# Interface variants of a minibinder against a bacterial glutaredoxin domain-containing protein

The starting design is a helical, 92-residue minibinder that lies across several loops and an adjoining helical surface of its target, a bacterial glutaredoxin domain-containing protein. All structures and binding outcomes described here are computed, and none has been tested by experiment.

Target sequence: MDYLVFTLPGCAKCDKIKDLLKARGFQAVEYDVSTKEGRNKIREYIKMLRRDSSGSVIIPTLIIEDNGQATAVLNSAEELDLWLKSRV

Starting binder sequence: SVSVKEVLDHALHNGDKFPLEALDLMEEDPEAGKELIRTFFEARRQGKSKEEIIRELLRVLKERYGDKYSDDELKLIARNAYAILMRYAAAQ

Here is the predicted structure of the unmutated complex.
Amino acid sequence: MDYLVFTLPGCAKCDKIKDLLKARGFQAVEYDVSTKEGRNKIREYIKMLRRDSSGSVIIPTLIIEDNGQATAVLNSAEELDLWLKSRV
Amino acid sequence: SVSVKEVLDHALHNGDKFPLEALDLMEEDPEAGKELIRTFFEARRQGKSKEEIIRELLRVLKERYGDKYSDDELKLIARNAYAILMRYAAAQ
């Protein structure tokens, strides 16, 4: 499984989800969406992104892929913890 | 005057929300960005409400992109632009 985490600088919620991934031994690829490269990458997933009422993409976004297919879209360490528990 | 670059830089460093489509548009079409900025601050100076300001931003977007985007897409971009600009204005 591949773990792709989309973050912004200074995002405490992003730090929490990254810390949980590291604590559970998962190697995640981090994409900083303040960069052009990060924005190009997140657009690959444009149809599955979660948004608030203003249409803004919720950050962090963690995408979990199995064989190149997205199986989960998570927006917090709490959601990731629940997802991990549900798969045991 | 407030530049497009300053608004975009502020938006990219503040918060857990990311107004992707408006950032893309303002970065790729700085003249549209300038017009959105001018429109936002003038409407705000006039004491217009959030929904009134969004309607004005939508008017600007329809004039430039009405043939390219659906009404729903333009409404999304207008709300995104409002979020960027209000966040910038609140920080000043």
């Amino acid at each position: 499984m591949d773990y792709l985490v989309f973050t912004l600088p200074g995002c405490a919620k992003c730090d929490k989800i990254k810390d949980l991934l590291k604590a559970r031994g998962f190697q995640a690829v981090e994409y900083d969406v303040s960069t052009k490269e990060g924005r190009n990458k997140i657009r690959e997933y444009i149809k599955m992104l979660r948004r608030d009422s203003s249409g803004s993409v919720i950050i962090p976004t963690l995408i979990i892929e199995d064989n190149g297919q997205a199986t989960a879209v998570l927006n917090s360490a709490e959601e990731l913890d629940l997802w991990l528990k549900s798969r045991v | 005057s407030v530049s497009v670059k300053e608004v975009l830089d502020h938006a990219l460093h503040n918060g857990d929300k990311f107004p992707l489509e408006a950032l893309d548009l303002m970065e790729e079409d700085p003249e549209a960005g300038k017009e959105l900025i001018r429109t936002f601050f003038e409407a705000r100076r006039q004491g217009k409400s959030k929904e009134e300001i969004i309607r004005e931003l939508l008017r600007v977007l329809k004039e430039r992109y009405g043939d390219k985007y659906s009404d729903d897409e333009l409404k999304l971009i207008a709300r995104n632009a409002y979020a960027i600009l209000m966040r910038y204005a609140a920080a000043q």

The loop after binder helix 1 forms the centre of the interface, where Asp16 and Phe18 make main-chain hydrogen bonds with target Ile59 and Val57, respectively. On binder helix 2, Glu21, Asp24 and Glu27 form salt bridges with target Arg51, Arg43 and Arg39. Binder helix 5 rests against the target loop containing Ser54 and Gly55. Each variant is built on and compared with the reference, the best design up to that point.

## The flanking helices and the central loop

Following p.Asn80Tyr, the target is predicted to be bound far more weakly than by the reference. Binder Asn80, on helix 5, hydrogen-bonds to the backbone of target Ser54 and Gly55, whereas the tyrosine variant cannot be placed reliably. The ring may be too bulky for this close approach, and the swap is dropped.

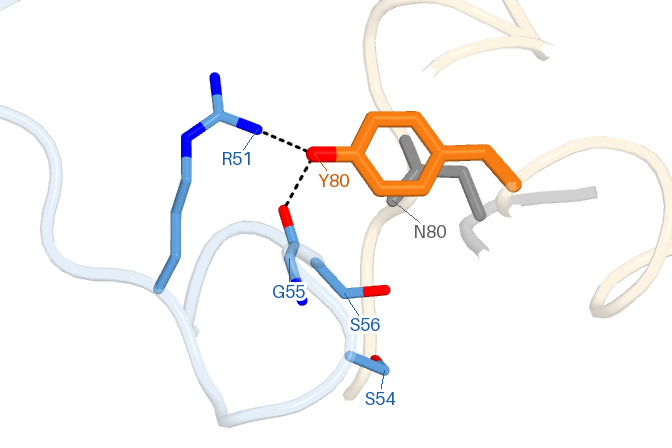
The p.Asn80Tyr swap, with the old side chain in gray, the new one in orange and target Arg51, Ser54, Gly55 and Ser56 in blue. Only one of the repeated predictions is pictured each time, with dashes for its possible hydrogen bonds; the text counts only contacts that most of the models share.

The p.Leu12Glu variant reduces predicted binding relative to the reference. Binder Leu12, on helix 1, rests against target Ser34. With glutamate the modelled arrangement is uncertain, so a cost from replacing nonpolar contact with charge is only an inference. Leucine stays.

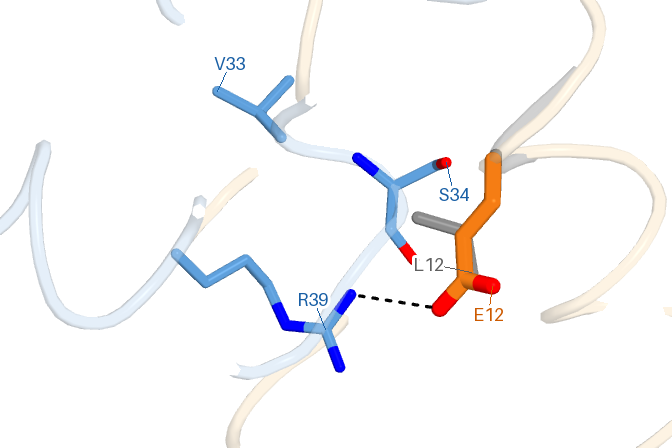
The p.Leu12Glu swap beside target Val33, Ser34 and Arg39.

With p.Phe18Leu on the binder, predicted binding is sharply up. In the central loop, phenylalanine touches target Leu8, Val33, Arg39, Val57 and Ile59. Leucine packs only against Val33 and Ile59 but preserves the main-chain bond to Val57, and binder Lys17 gains contact with target Ser56. The smaller hydrophobic side chain may let the loop seat more comfortably. This variant becomes the reference.

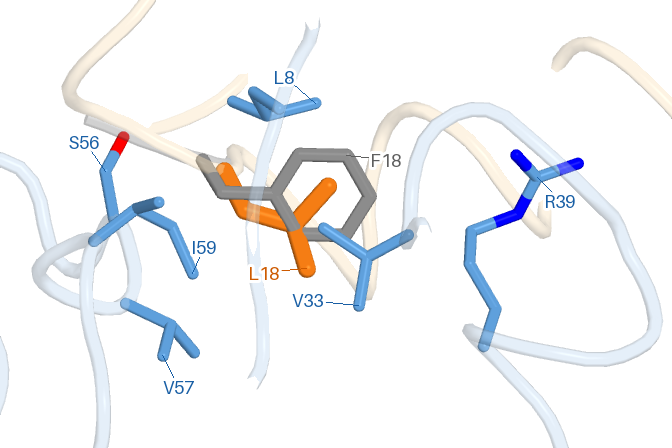
The p.Phe18Leu swap among target Leu8, Val33, Arg39, Ser56, Val57 and Ile59.

After p.Asp16Ile, the target is expected to be held much less well than by the reference. The main-chain bond from this loop position to target Ile59 disappears, and isoleucine merely grazes target Leu8 and Ile59. Its branched side chain may disturb the backbone pairing. New contacts from binder His13 to target Pro9 and binder Leu18 to target Val57 do not compensate, and aspartate is retained.

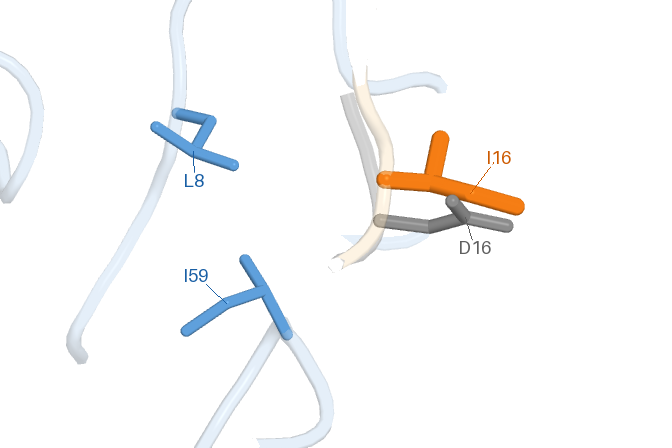
The p.Asp16Ile swap beside target Leu8 and Ile59.

The p.Asn80Gln variant improves computed binding. Glutamine gives up the hydrogen bonds to target Ser54, but keeps the bond to the Gly55 backbone and packs against that residue. Elsewhere, binder Glu28 gains a salt bridge with target Lys36, while binder Lys17 loses contact with target Ser56. The longer amide may reach the exposed backbone from a more favorable distance. The swap joins Leu18 in the reference.

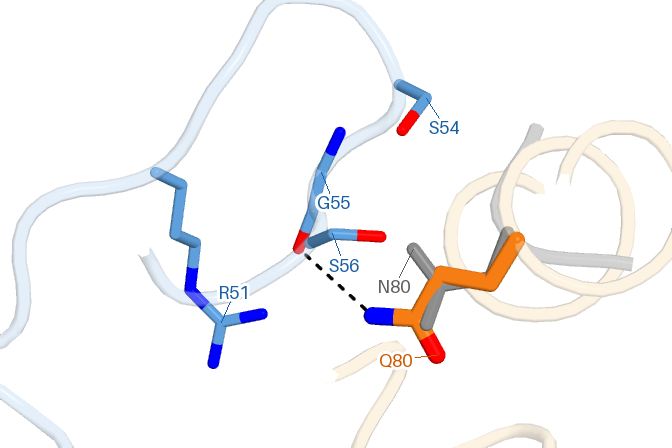
The p.Asn80Gln swap near target Arg51, Ser54, Gly55 and Ser56.

With p.Asn14Gly, predicted binding is about level with the reference. Binder Asn14 has no persistent target contact in this background, whereas glycine makes a main-chain bond with target Pro9. Added loop flexibility might offset that bond, and the swap is not kept.

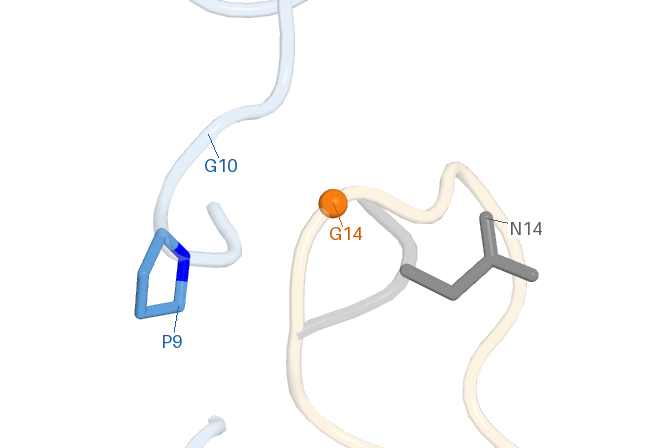
The p.Asn14Gly swap beside target Pro9 and Gly10.

## The hydrophobic patch and its surroundings

Following p.Leu18Asn and p.Arg79Gln together, the target is predicted to be bound far less well. Binder Asn18 retains the contacts of leucine and adds a hydrogen bond to the backbone of target Val33. On helix 5, Gln79 only brushes target Ser53 and Ser54, where arginine packs against Ser54. Burying an amide among nonpolar residues may be costly, but the two effects cannot be separated. Neither swap is kept.

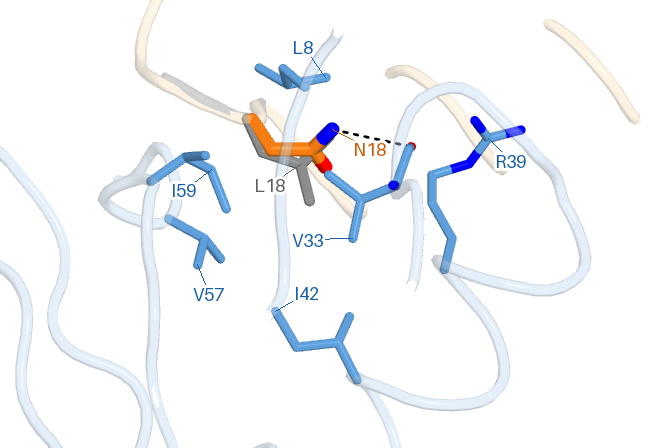
The p.Leu18Asn swap among target Leu8, Val33, Arg39, Ile42, Val57 and Ile59.

The variant combining p.Leu18Phe and p.Gln80Leu greatly reduces modelled binding. Binder Phe18 regains its broad contacts, while Leu80 lies against target Gly55 and Ser56 without the hydrogen bond of glutamine. The earlier comparison at position 18 suggests that phenylalanine accounts for at least part of the loss. The reference is unchanged.

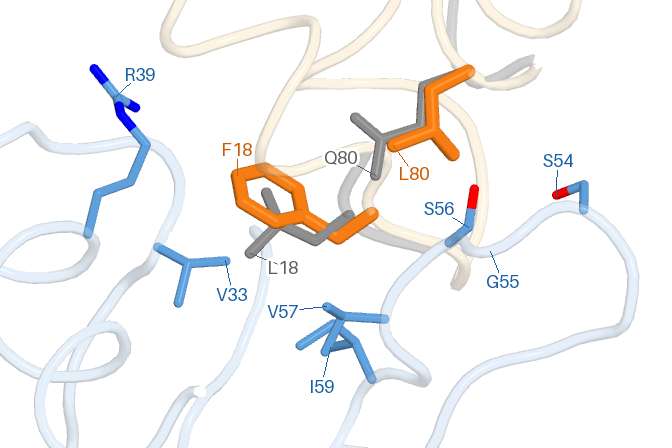
The p.Leu18Phe and p.Gln80Leu swaps with target Val33, Arg39, Ser54 to Val57, and Ile59.

With p.Leu12Phe and p.Leu20Ile on the binder, expected binding is essentially flat. Phe12 keeps the contact with target Ser34 and also reaches target Arg39, against which helix 2 position 20 packs with either side chain. Both swaps preserve nonpolar character, which may explain the tolerance. Neither is carried forward.

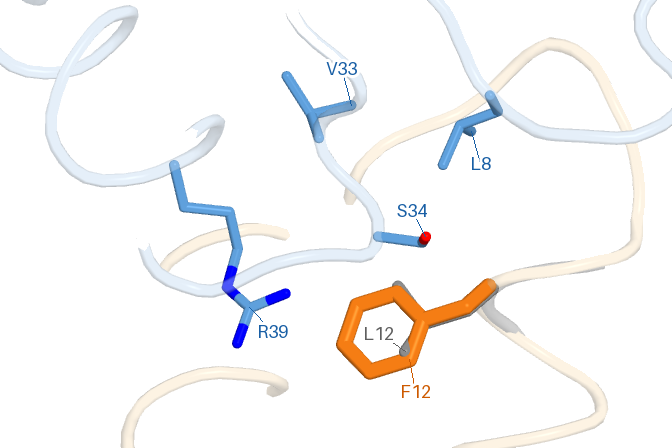
The p.Leu12Phe swap near target Leu8, Val33, Ser34 and Arg39.

After p.Leu18Glu, the predicted hold on the target is far weaker than that of the reference. Like leucine, glutamate packs against target Val33 and Ile59 and pairs with the Val57 backbone. Because these contacts persist, the likely penalty is stripping water from a carboxylate on a hydrophobic patch. Leucine remains.

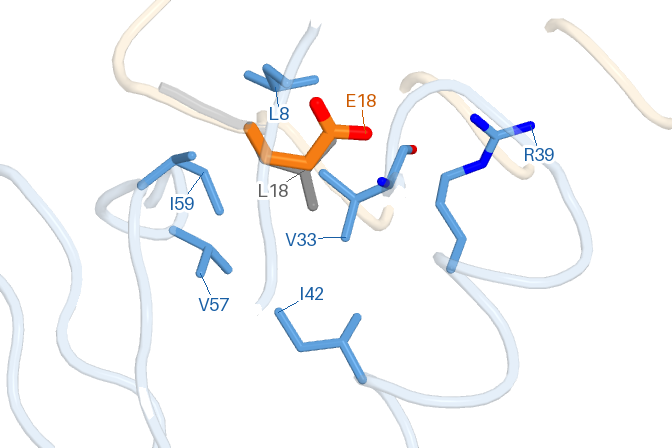
The p.Leu18Glu swap among target Leu8, Val33, Arg39, Ile42, Val57 and Ile59.

The variant carrying p.Gly15Ser and p.Lys17Arg improves predicted binding. Binder position 15 only skims target Leu8, Pro9 and Cys11, before and after. Binder Arg17 keeps the packing and salt bridge of lysine with target Asp52 and adds packing against Ser56 and Ile58, although it approaches the like charge of target Lys13. The wider reach of arginine is a plausible cause, but neither swap is tested alone. Both enter the reference.

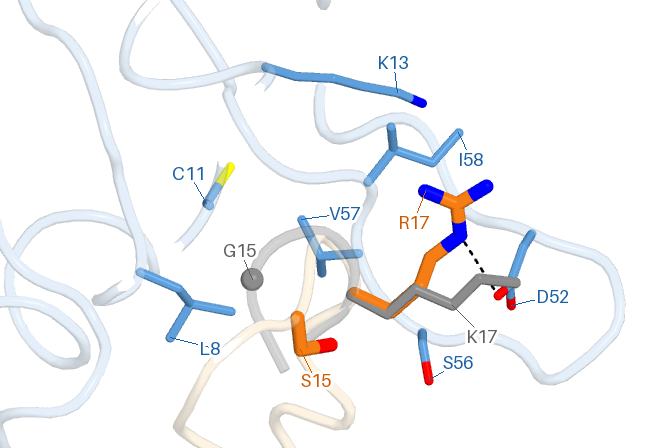
The p.Lys17Arg and p.Gly15Ser swaps with target Leu8, Cys11, Lys13, Asp52, Ser56 and Ile58.

With p.Leu20Ile alone, computed binding is about the same. Both isomers pack against target Arg39, suggesting that the position of the branch matters little here. The reference keeps leucine.

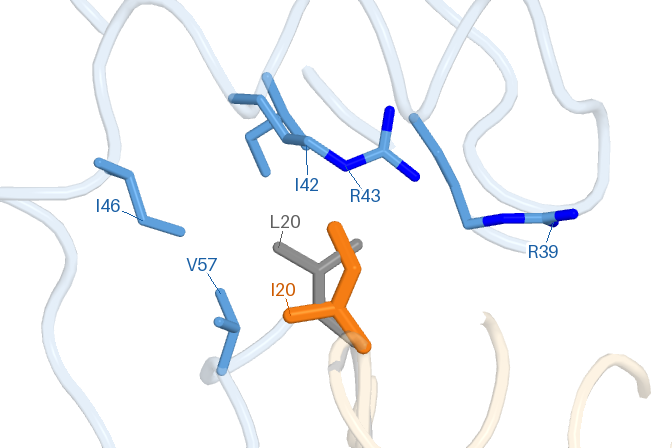
The p.Leu20Ile swap near target Arg39, Ile42, Arg43, Ile46 and Val57.

## Helix 5 and the edge of the central loop

Following p.Ser15Ile and p.Gln80His, the target is expected to be bound much more weakly. Binder Ile15 turns a glancing contact with target Leu8 into packing, and His80 reproduces the hydrogen bond and packing of glutamine at target Gly55. These contacts do not explain the loss. Both swaps are dropped.

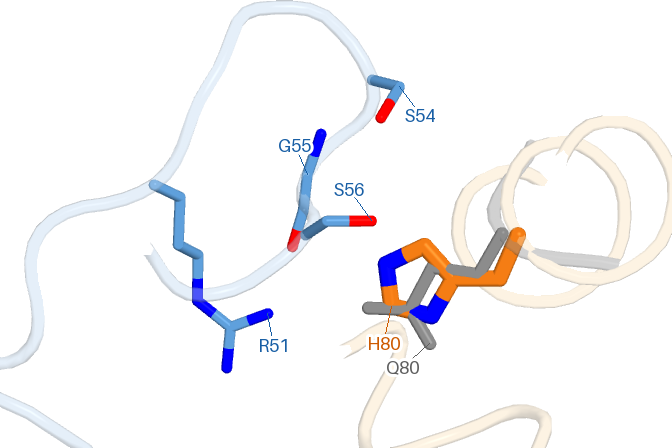
The p.Gln80His swap near target Arg51, Ser54, Gly55 and Ser56.

The p.Arg79Lys variant does essentially nothing to predicted binding. Lysine preserves the positive charge and the packing against target Ser54, and its added hydrogen bond to the backbone of target Ser53 brings no evident benefit. Arginine stays.

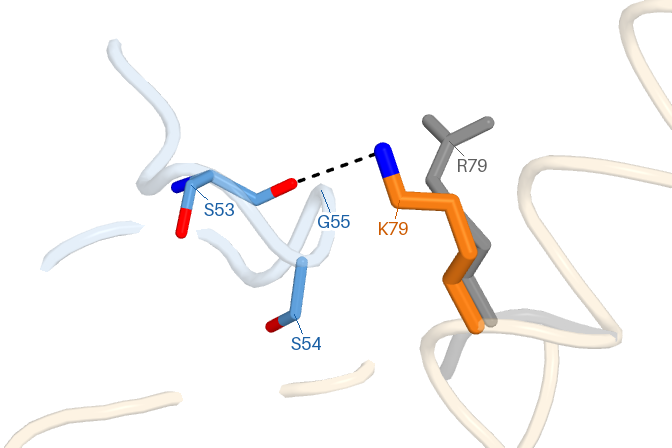
The p.Arg79Lys swap beside target Ser53, Ser54 and Gly55.

With p.Asn14His and p.Glu21Tyr, modelled binding is steeply down. In the current reference, binder Asn14 has a main-chain bond with target Pro9. Histidine keeps it and adds packing and a hydrogen bond at target Gly10. On helix 2, Tyr21 forfeits the salt bridge with target Arg51 and scarcely reaches that residue or Ile46. The lost charge pair is a likely contributor, though it is not isolated, and neither swap is retained.

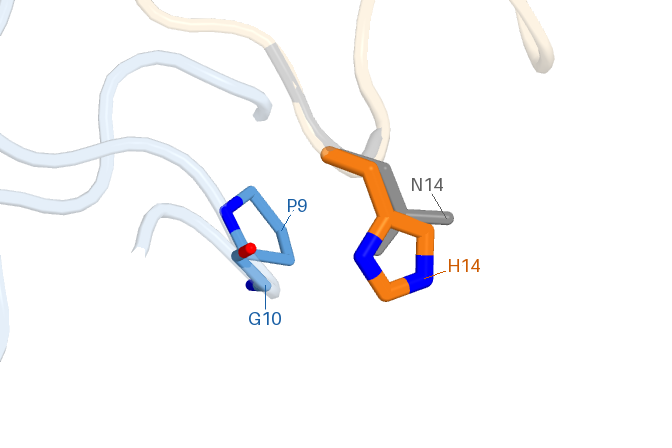
The p.Asn14His swap beside target Pro9 and Gly10.

After p.Asn14Gln and p.Gln80Ser, the target is predicted to be held far less well. Binder Gln14 loses the bond to target Pro9 and only grazes Leu8. Binder Ser80, probably too short to bond with target Gly55, makes just a faint contact with Ser54. A salt bridge from binder Asp16 to target Lys13 also disappears, although binder Arg87 gains one with target Asp52. Either swap could be responsible, and the reference stands.

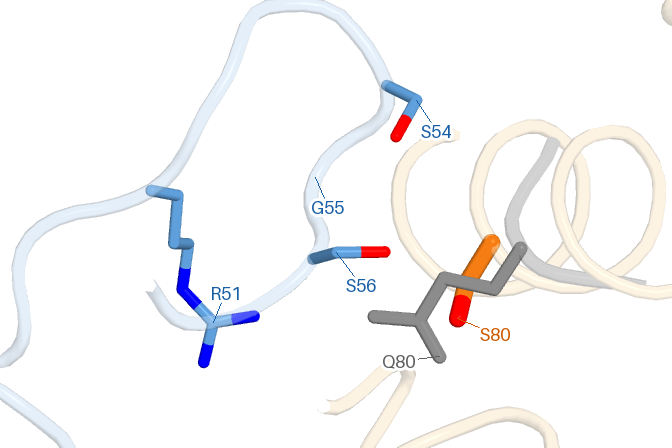
The p.Gln80Ser swap near target Arg51, Ser54, Gly55 and Ser56.

The p.His13Lys variant leaves computed binding practically unchanged. Binder His13 rests on target Pro9, which the lysine hardly reaches, while binder Leu12 and Leu23 gain contacts with target Leu8 and Arg39, respectively. The proline contact appears dispensable or compensated. The swap is not adopted.

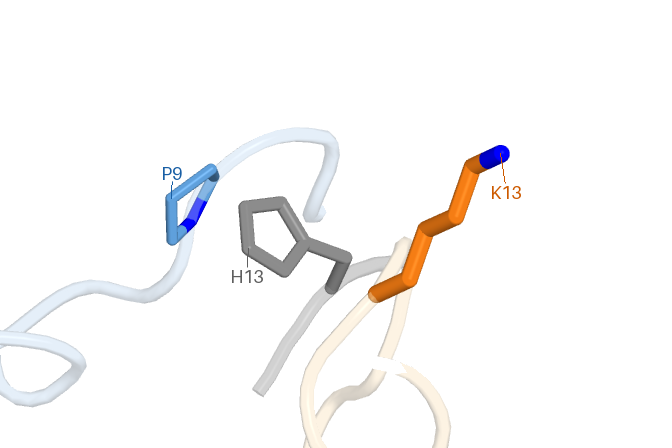
The p.His13Lys swap beside target Pro9.

With p.Asp16Asn and p.Gln80Asp on the binder, predicted binding falls far below the reference. Asn16 keeps the main-chain bond to target Ile59 but loses the salt bridge with target Lys13. Asp80 only skirts target Ser54 to Ser56, and its carboxylate cannot donate a hydrogen bond as glutamine can. Both changes may contribute, and neither is kept.

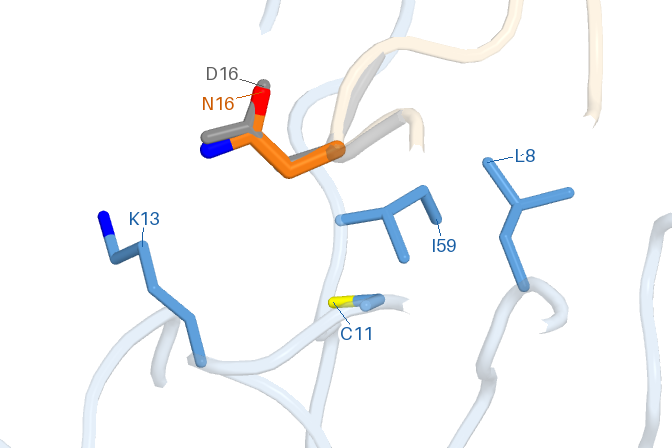
The p.Asp16Asn swap near target Leu8, Cys11, Lys13 and Ile59.

## The whole interface

The best design overall carries p.Gly15Ser, p.Lys17Arg, p.Phe18Leu and p.Asn80Gln. Its interface is modelled with confidence, and it is predicted to bind far better than the starting design.

Final binder sequence: SVSVKEVLDHALHNSDRLPLEALDLMEEDPEAGKELIRTFFEARRQGKSKEEIIRELLRVLKERYGDKYSDDELKLIARQAYAILMRYAAAQ

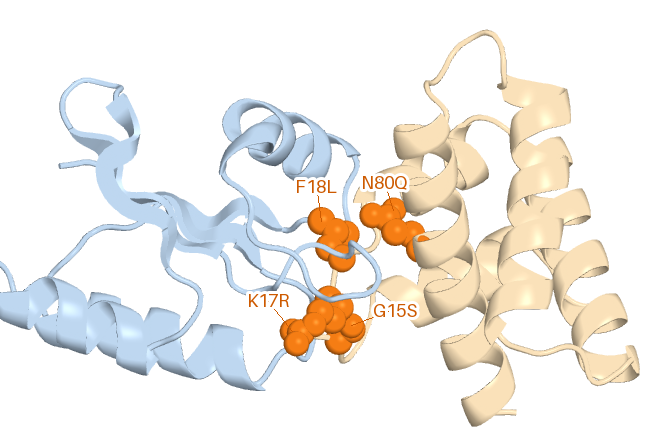
The final complex, with the target in pale blue, the binder in pale orange and the side chains that differ from the start as orange spheres.

The predictions favor a central binder loop whose backbone pairs with target Val57 and Ile59. Position 18 is best served by a medium-sized aliphatic side chain, leucine, against target Val33 and Ile59. Beside it, the favored design places Asp16 opposite target Lys13, and Arg17, introduced together with Ser15, opposite target Asp52. On helix 5, glutamine is preferred at position 80, offering a long, neutral hydrogen-bonding group to target Gly55. On helix 2, acidic residues at positions 21, 24, 27 and 28 complement target Arg51, Arg43, Arg39 and Lys36.

Binder positions 12 and 20 tolerate the nonpolar alternatives tried, and positions 13, 14 and 79 allow some variation. The predictions argue against phenylalanine or glutamate at 18, isoleucine at 16, glutamate at 12 and tyrosine at 80. Paired swaps also caution, less directly, against asparagine at 18, replacing Gln80, or removing the charge of Asp16 or Glu21. Throughout, they favor matching side-chain size and polarity to the target surface over simply adding contacts.